Target, a PqqD family chaperone of lasso peptide biosynthesis from Amycolatopsis anabasis: MSPHLRPDIATTHTEHGTVLLDGRTGRYYQLNPTGTRILHALESGHTPAQIATQLADLHHLDPDRARRDVDAITTRLHTANLLEDP

Starting binder, a nanobody (VHH): QVQLVESGGGLVQAGGSLRLSCAASESISSFIFIGWFRQAPGPEREFVATIRISNGNTYYRNSVKGRFTISRDNAKNTVYLQMNNMKPEDTAVYYCAALGKYVEPGDDNWDYWGQGTQVTVSS

Backbone model:
Amino acid sequence: MSPHLRPDIATTHTEHGTVLLDGRTGRYYQLNPTGTRILHALESGHTPAQIATQLADLHHLDPDRARRDVDAITTRLHTANLLEDP
Amino acid sequence: QVQLVESGGGLVQAGGSLRLSCAASESISSFIFIGWFRQAPGPEREFVATIRISNGNTYYRNSVKGRFTISRDNAKNTVYLQMNNMKPEDTAVYYCAALGKYVEPGDDNWDYWGQGTQVTVSS
Repeated sequence: MSPHLRPDIATTHTEHGTVLLDGRTGRYYQLNPTGTRILHALESGHTPAQIATQLADLHHLDPDRARRDVDAITTRLHTANLLEDP
Repeated sequence: QVQLVESGGGLVQAGGSLRLSCAASESISSFIFIGWFRQAPGPEREFVATIRISNGNTYYRNSVKGRFTISRDNAKNTVYLQMNNMKPEDTAVYYCAALGKYVEPGDDNWDYWGQGTQVTVSS
């Protein structure tokens, strides 16, 4: 099951990617353009494995590096308590 | 430079109401969020409420949901916090804060802050 942002996380685009504001705490977090793409794919129901494959193909990246990038973003979102429980 | 000026603080009895105003020195359309934080003795400054300027969506800490309402008046460059059914635990200095459209990577501080306005709720 792909993770989703909590409904009380506000998102907005900026020049540098995406700002995620936690509507309960007022803390905000930033994703660069790659992180933004990963978040959008997760919200669209793609699995981390599917996203990693897409990134590796699109950017001619080492598949292991692509998977680490996806896992790092997912872990940041989880650690910051931005994800809805399954 | 951006200035935020709070007003409307004061003394109110428990169960009462108070409305805070935050006047910005420039168009509020230049920000992505404007919101309110508060500081009481002991705990660190805590989030109260914010409004996303582009679409008007509002967000509240859980303890104030249903009692507080944030709103805006674009023509007056002002954001309001209507505080109803106030409780002694709402006693604090309330600060208006704004987050601009350019946010440095890794920065988690809000960009602009007012001087604060005291709110005291007596029992």

The site covers the target strands carrying Ala10 to His13, Val19, Leu21, Gly26, Tyr28 and Gln30, along with neighbouring loops. The nanobody meets it with all three CDR loops and framework Phe47. Numbering is sequential along each chain and follows no antibody scheme. Every structure and outcome here is a computed prediction, with nothing measured at the bench.

The first mutant is p.Leu99Phe, in CDR3, where the leucine rests against target Tyr28. It underperforms the starting design in silico by a wide margin. No reliable binding pose emerges, which suggests that the space beside Tyr28 cannot take a larger, rigid ring.

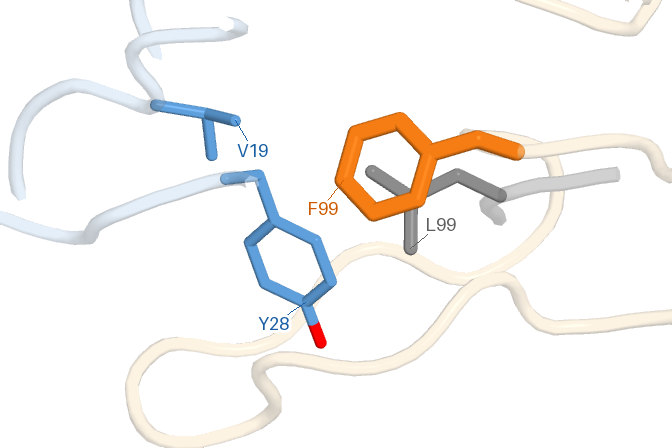
Binder p.Leu99Phe beside target Val19 and Tyr28, with the old side chain gray, the new one orange and target residues blue. Each close-up shows one of several predicted models, with close polar atoms joined by dashes; a bond that most other predictions lack is treated as absent in the text.

In CDR2, p.Tyr59Pro replaces a ring that lies across target Asp8, Ala10 and Gly23. This mutant also underperforms heavily, and its placement on the target is uncertain. Proline both removes the ring and restricts the backbone, and either could be responsible.

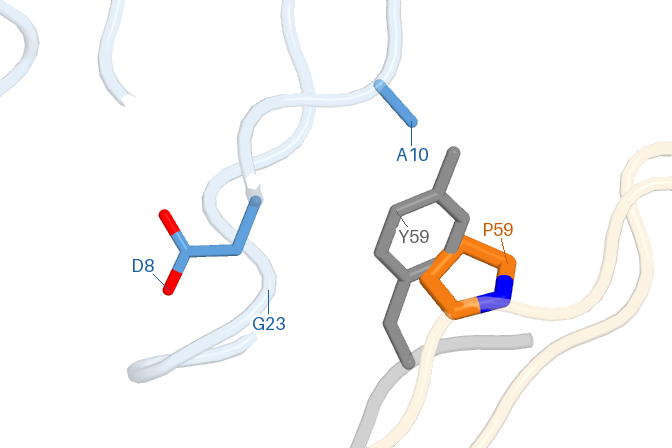
Binder p.Tyr59Pro with target Asp8, Ala10 and Gly23.

At the same position, p.Tyr59Ala leaves a methyl group where the tyrosine covered those three target residues. In silico it falls far short of the starting design, with no dependable pose. Alanine is easy on the backbone, so losing the tyrosine side chain seems enough to do the damage.

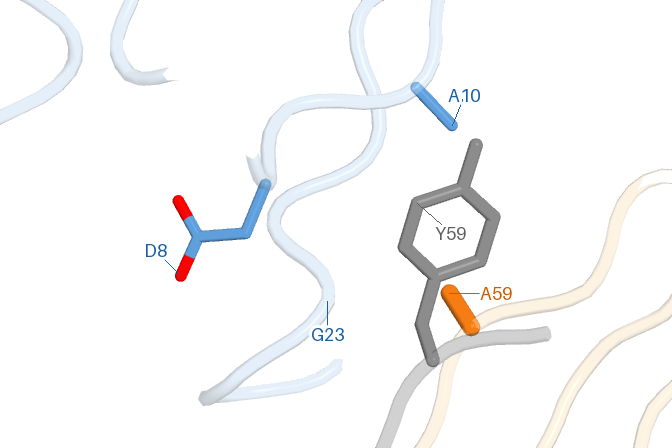
Binder p.Tyr59Ala with target Asp8, Ala10 and Gly23.

The CDR3 mutation p.Tyr102Asp exchanges a ring touching target His16 for a short acidic side chain. It outperforms the starting design in silico and becomes the current lead. Asp102 has no consistent partner on the target, so contacts do not explain the gain. A small polar residue may simply suit this part of the loop.

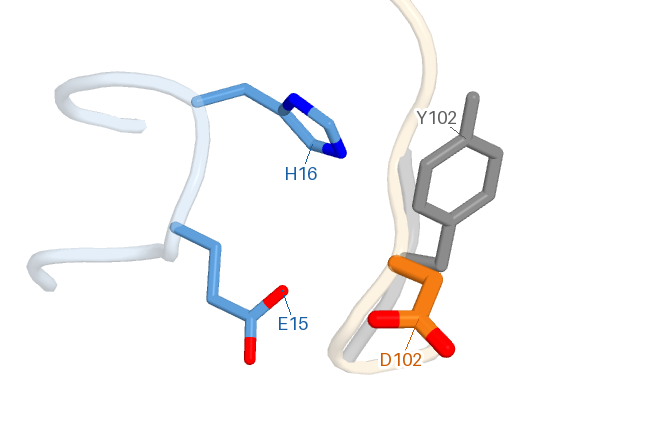
Binder p.Tyr102Asp near target Glu15 and His16.

With Asp102 carried forward, p.Phe33Gly removes the CDR1 ring that sits on target Ala10 and Leu21. The mutant greatly underperforms the current lead and cannot be placed with confidence. Glycine probably leaves this hydrophobic patch uncovered, and it may loosen the loop too.

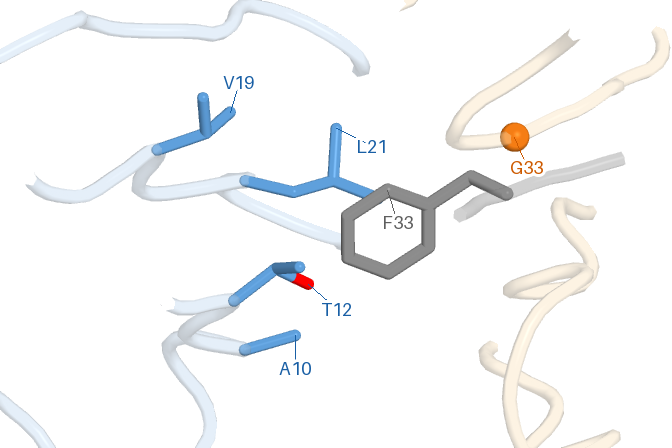
Binder p.Phe33Gly facing target Ala10, Thr12, Val19 and Leu21.

Next, p.Leu99Trp puts an indole in place of the leucine against target Tyr28. The computed result is far below the current lead, and no convincing complex forms. Both aromatic replacements fare alike, which points to a size or shape limit at position 99.

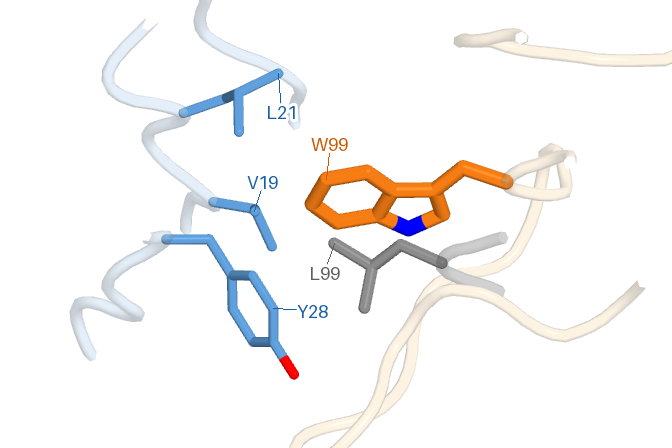
Binder p.Leu99Trp with target Val19, Leu21 and Tyr28.

The mutation p.Phe33Asp swaps the ring on target Ala10 and Leu21 for a carboxylate. It underperforms severely in silico, leaving the pose unresolved. Like glycine, aspartate gives up the nonpolar cover, and burying its charge would likely add a further cost.

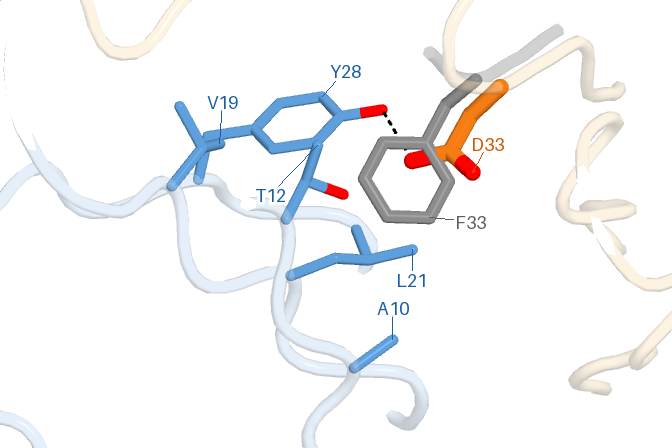
Binder p.Phe33Asp among target Ala10, Thr12, Val19, Leu21 and Tyr28.

In CDR3, p.Gly106Phe adds a side chain where glycine only grazes target Gln30. Against the current lead, the mutant underperforms by a large margin. It has no trustworthy pose to inspect, but the ring may crowd the target strand, or the loop may need backbone angles that glycine adopts most easily.

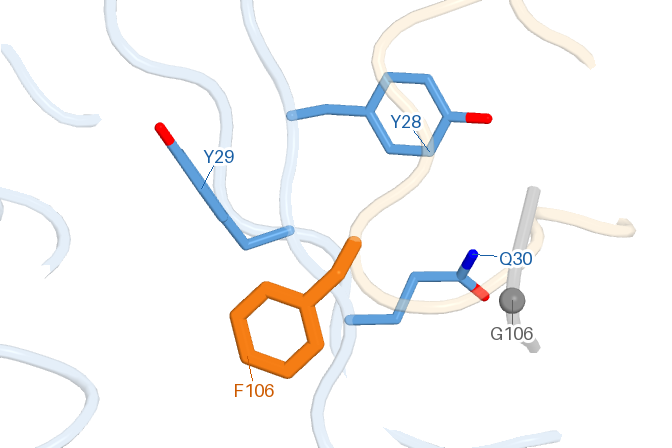
The p.Gly106Phe mutant laid onto the earlier design's pose, beside target Tyr28, Tyr29 and Gln30.

Further along CDR3, p.Asn109Trp alters a residue that makes a backbone hydrogen bond to target Tyr28. It underperforms in silico. Trp109 keeps that bond, so the contacts leave the decline unexplained. The indole may add hydrophobic bulk with nothing to bury it against.

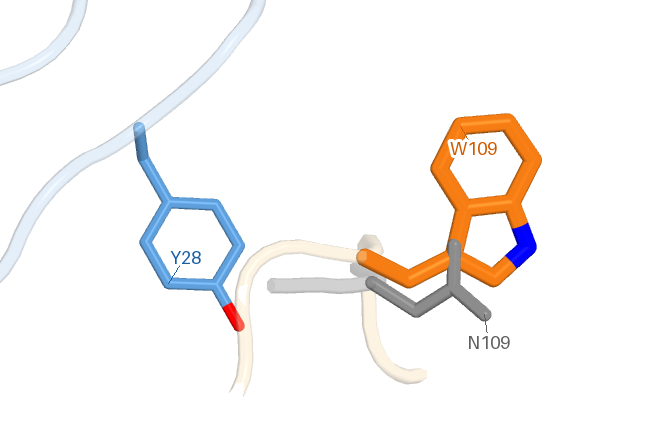
Binder p.Asn109Trp next to target Tyr28.

Back in CDR2, p.Tyr59Asn offers a small amide in place of the ring over target Asp8, Ala10 and Gly23. This mutant underperforms sharply and yields no credible pose. Taken with proline and alanine, it suggests that the position depends on tyrosine's broad surface, which polarity alone cannot replace.

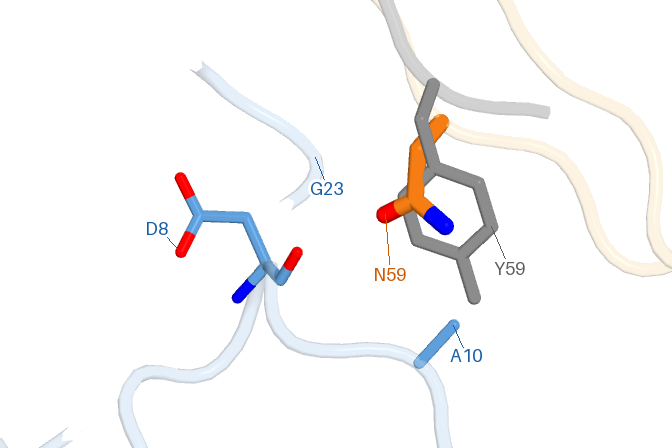
Binder p.Tyr59Asn with target Asp8, Ala10 and Gly23.

The mutation p.Asp102Phe returns a ring to the CDR3 position where aspartate makes no lasting contact. The current lead outperforms it in silico. Phe102 merely brushes target Glu15. Aspartate now ranks above both tyrosine and phenylalanine, perhaps because a ring here stays largely exposed to solvent.

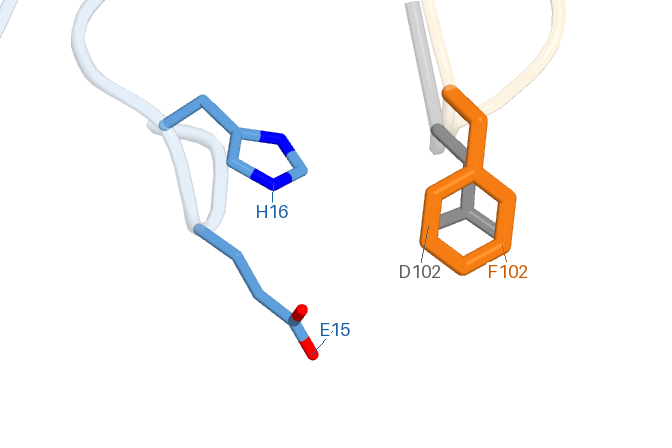
Binder p.Asp102Phe near target Glu15 and His16.

With p.Asp108Phe, a CDR3 aspartate in glancing contact with target Tyr28 becomes aromatic. The mutant underperforms the current lead. Phe108 does settle against target Arg27 and Tyr29, but the backbone hydrogen bond from binder Glu104 to target Gln30 disappears. The new packing may pull the loop away from a more useful alignment.

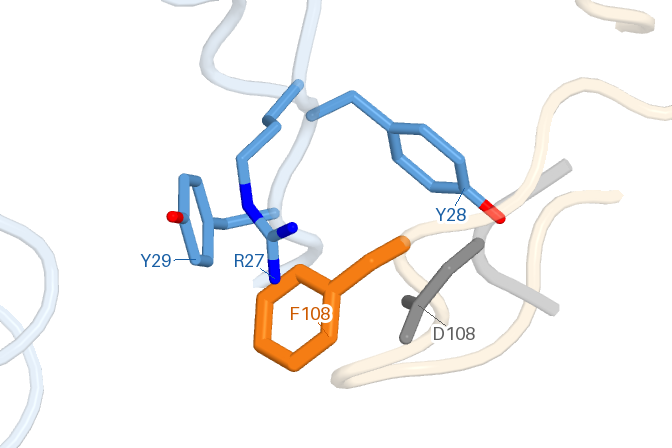
Binder p.Asp108Phe alongside target Arg27, Tyr28 and Tyr29.

In CDR1, p.Ile32Leu moves the branch point of a side chain touching target Thr12 and Val19. It outperforms in silico and joins Asp102 in the current lead. Leu32 retains only the Thr12 contact, while binder Pro105 now meets target His16. The benefit may come from a small adjustment in how the loops sit together.

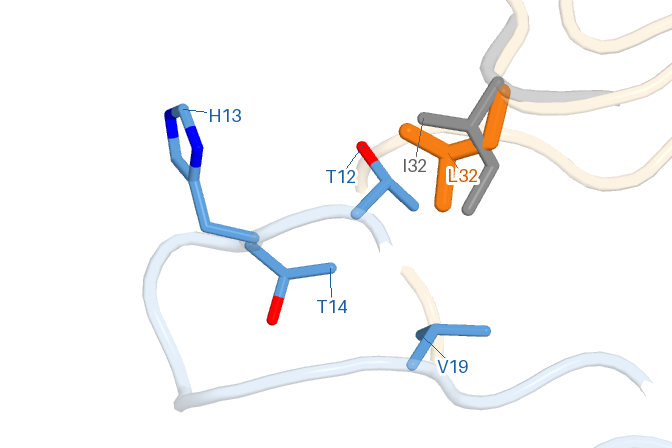
Binder p.Ile32Leu with target Thr12, His13, Thr14 and Val19.

The mutation p.Trp110Phe shrinks a CDR3 ring that lies on target Leu21 and Tyr28 and hydrogen bonds to the backbone of Gly26. It underperforms the current lead by a long way. Phe110 keeps only Leu21, consistent with a smaller ring that lacks the indole NH. Elsewhere, binder Arg52 gains contact with target Thr12, but binder Pro105 leaves His16 and binder Asp107 loses a backbone hydrogen bond to Gln30. Tryptophan appears to anchor much of the loop.

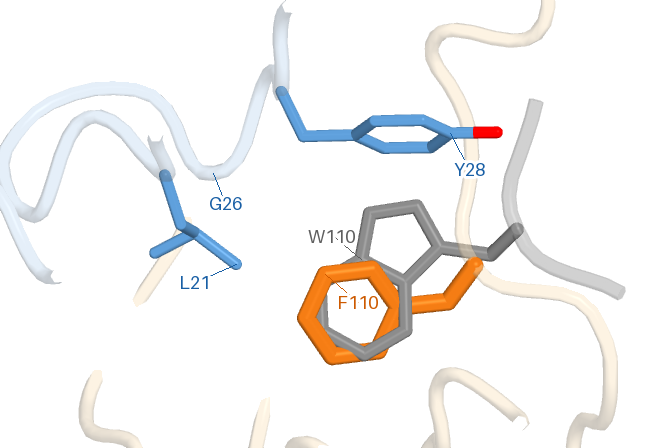
Binder p.Trp110Phe against target Leu21, Gly26 and Tyr28.

In CDR2, p.Arg52Met replaces an arginine that hydrogen bonds to the backbone of target Thr11. This mutant outperforms the current lead in silico and takes its place. Met52 only skims target Ala10, Thr11 and Thr12, so direct contacts offer little explanation. Possibly the hydrogen bond did not repay the cost of partly burying arginine's charge.

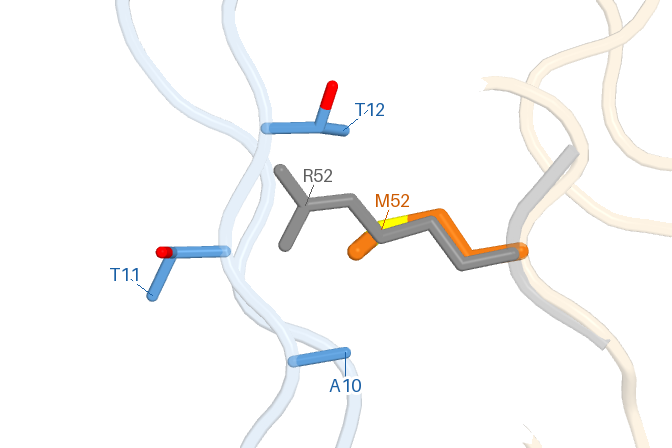
Binder p.Arg52Met beside target Ala10, Thr11 and Thr12.

The CDR3 mutation p.Val103Pro changes a residue resting on target Tyr28 and Gln30. In silico it is about level with the current lead, and valine stays. Pro103 keeps the Tyr28 contact alone, and binder Asp107 loses its backbone hydrogen bond to target Gln30. A stiffer loop may offset those losses.

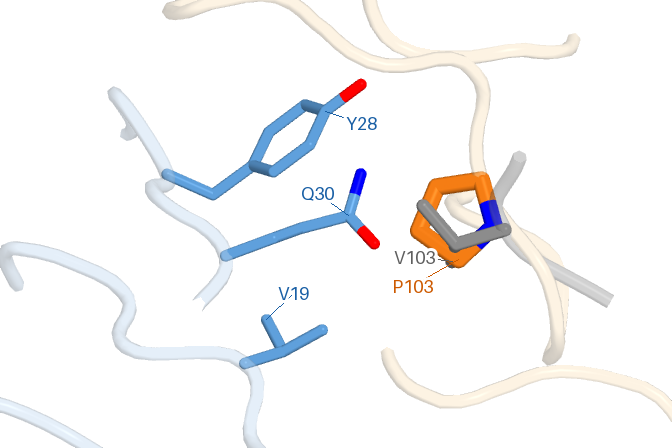
Binder p.Val103Pro with target Val19, Tyr28 and Gln30.

The best design overall carries p.Ile32Leu, p.Arg52Met and p.Tyr102Asp. It far outperforms the starting design in silico, and its interface is predicted with confidence.

Final sequence: QVQLVESGGGLVQAGGSLRLSCAASESISSFLFIGWFRQAPGPEREFVATIMISNGNTYYRNSVKGRFTISRDNAKNTVYLQMNNMKPEDTAVYYCAALGKDVEPGDDNWDYWGQGTQVTVSS

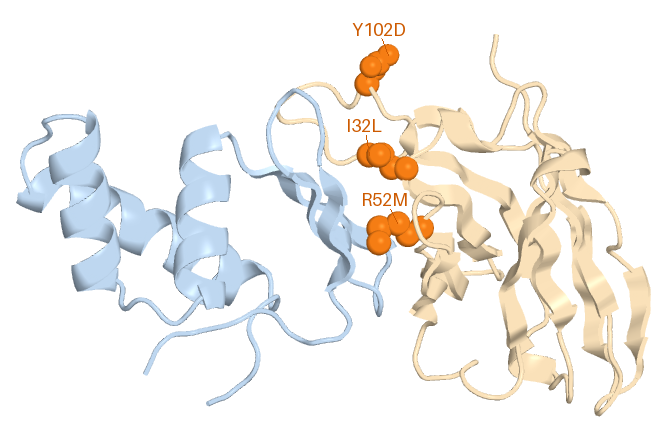
The final complex, with the target pale blue, the binder pale orange and the side chains that differ from the start as orange spheres.

For this target, the predictions favor a binder that covers the strands with closely fitted aromatic and aliphatic side chains. Binder Phe33 lies on target Ala10, Thr12 and Leu21, and binder Tyr59 spans Asp8, Ala10 and Gly23. Binder Trp110 combines packing against Leu21 and Tyr28 with a hydrogen bond to Gly26, while position 99 prefers leucine to an aromatic beside Tyr28. Framework Phe47, never varied, covers target Arg24 to Gly26.

They also favor a CDR3 that keeps its backbone hydrogen bonds, from Glu104, Asp107 and Asn109, to target Tyr28 and Gln30, with glycine at 106 and valine or proline at 103. The predicted gains lie around this core: leucine at 32, neutral methionine at 52 and aspartate at 102, even though that aspartate ends up near the like charge of target Glu15. The changes to avoid are shrinking the binder's rings at 33, 59 and 110, and placing aromatics at 99, 102, 106, 108 or 109.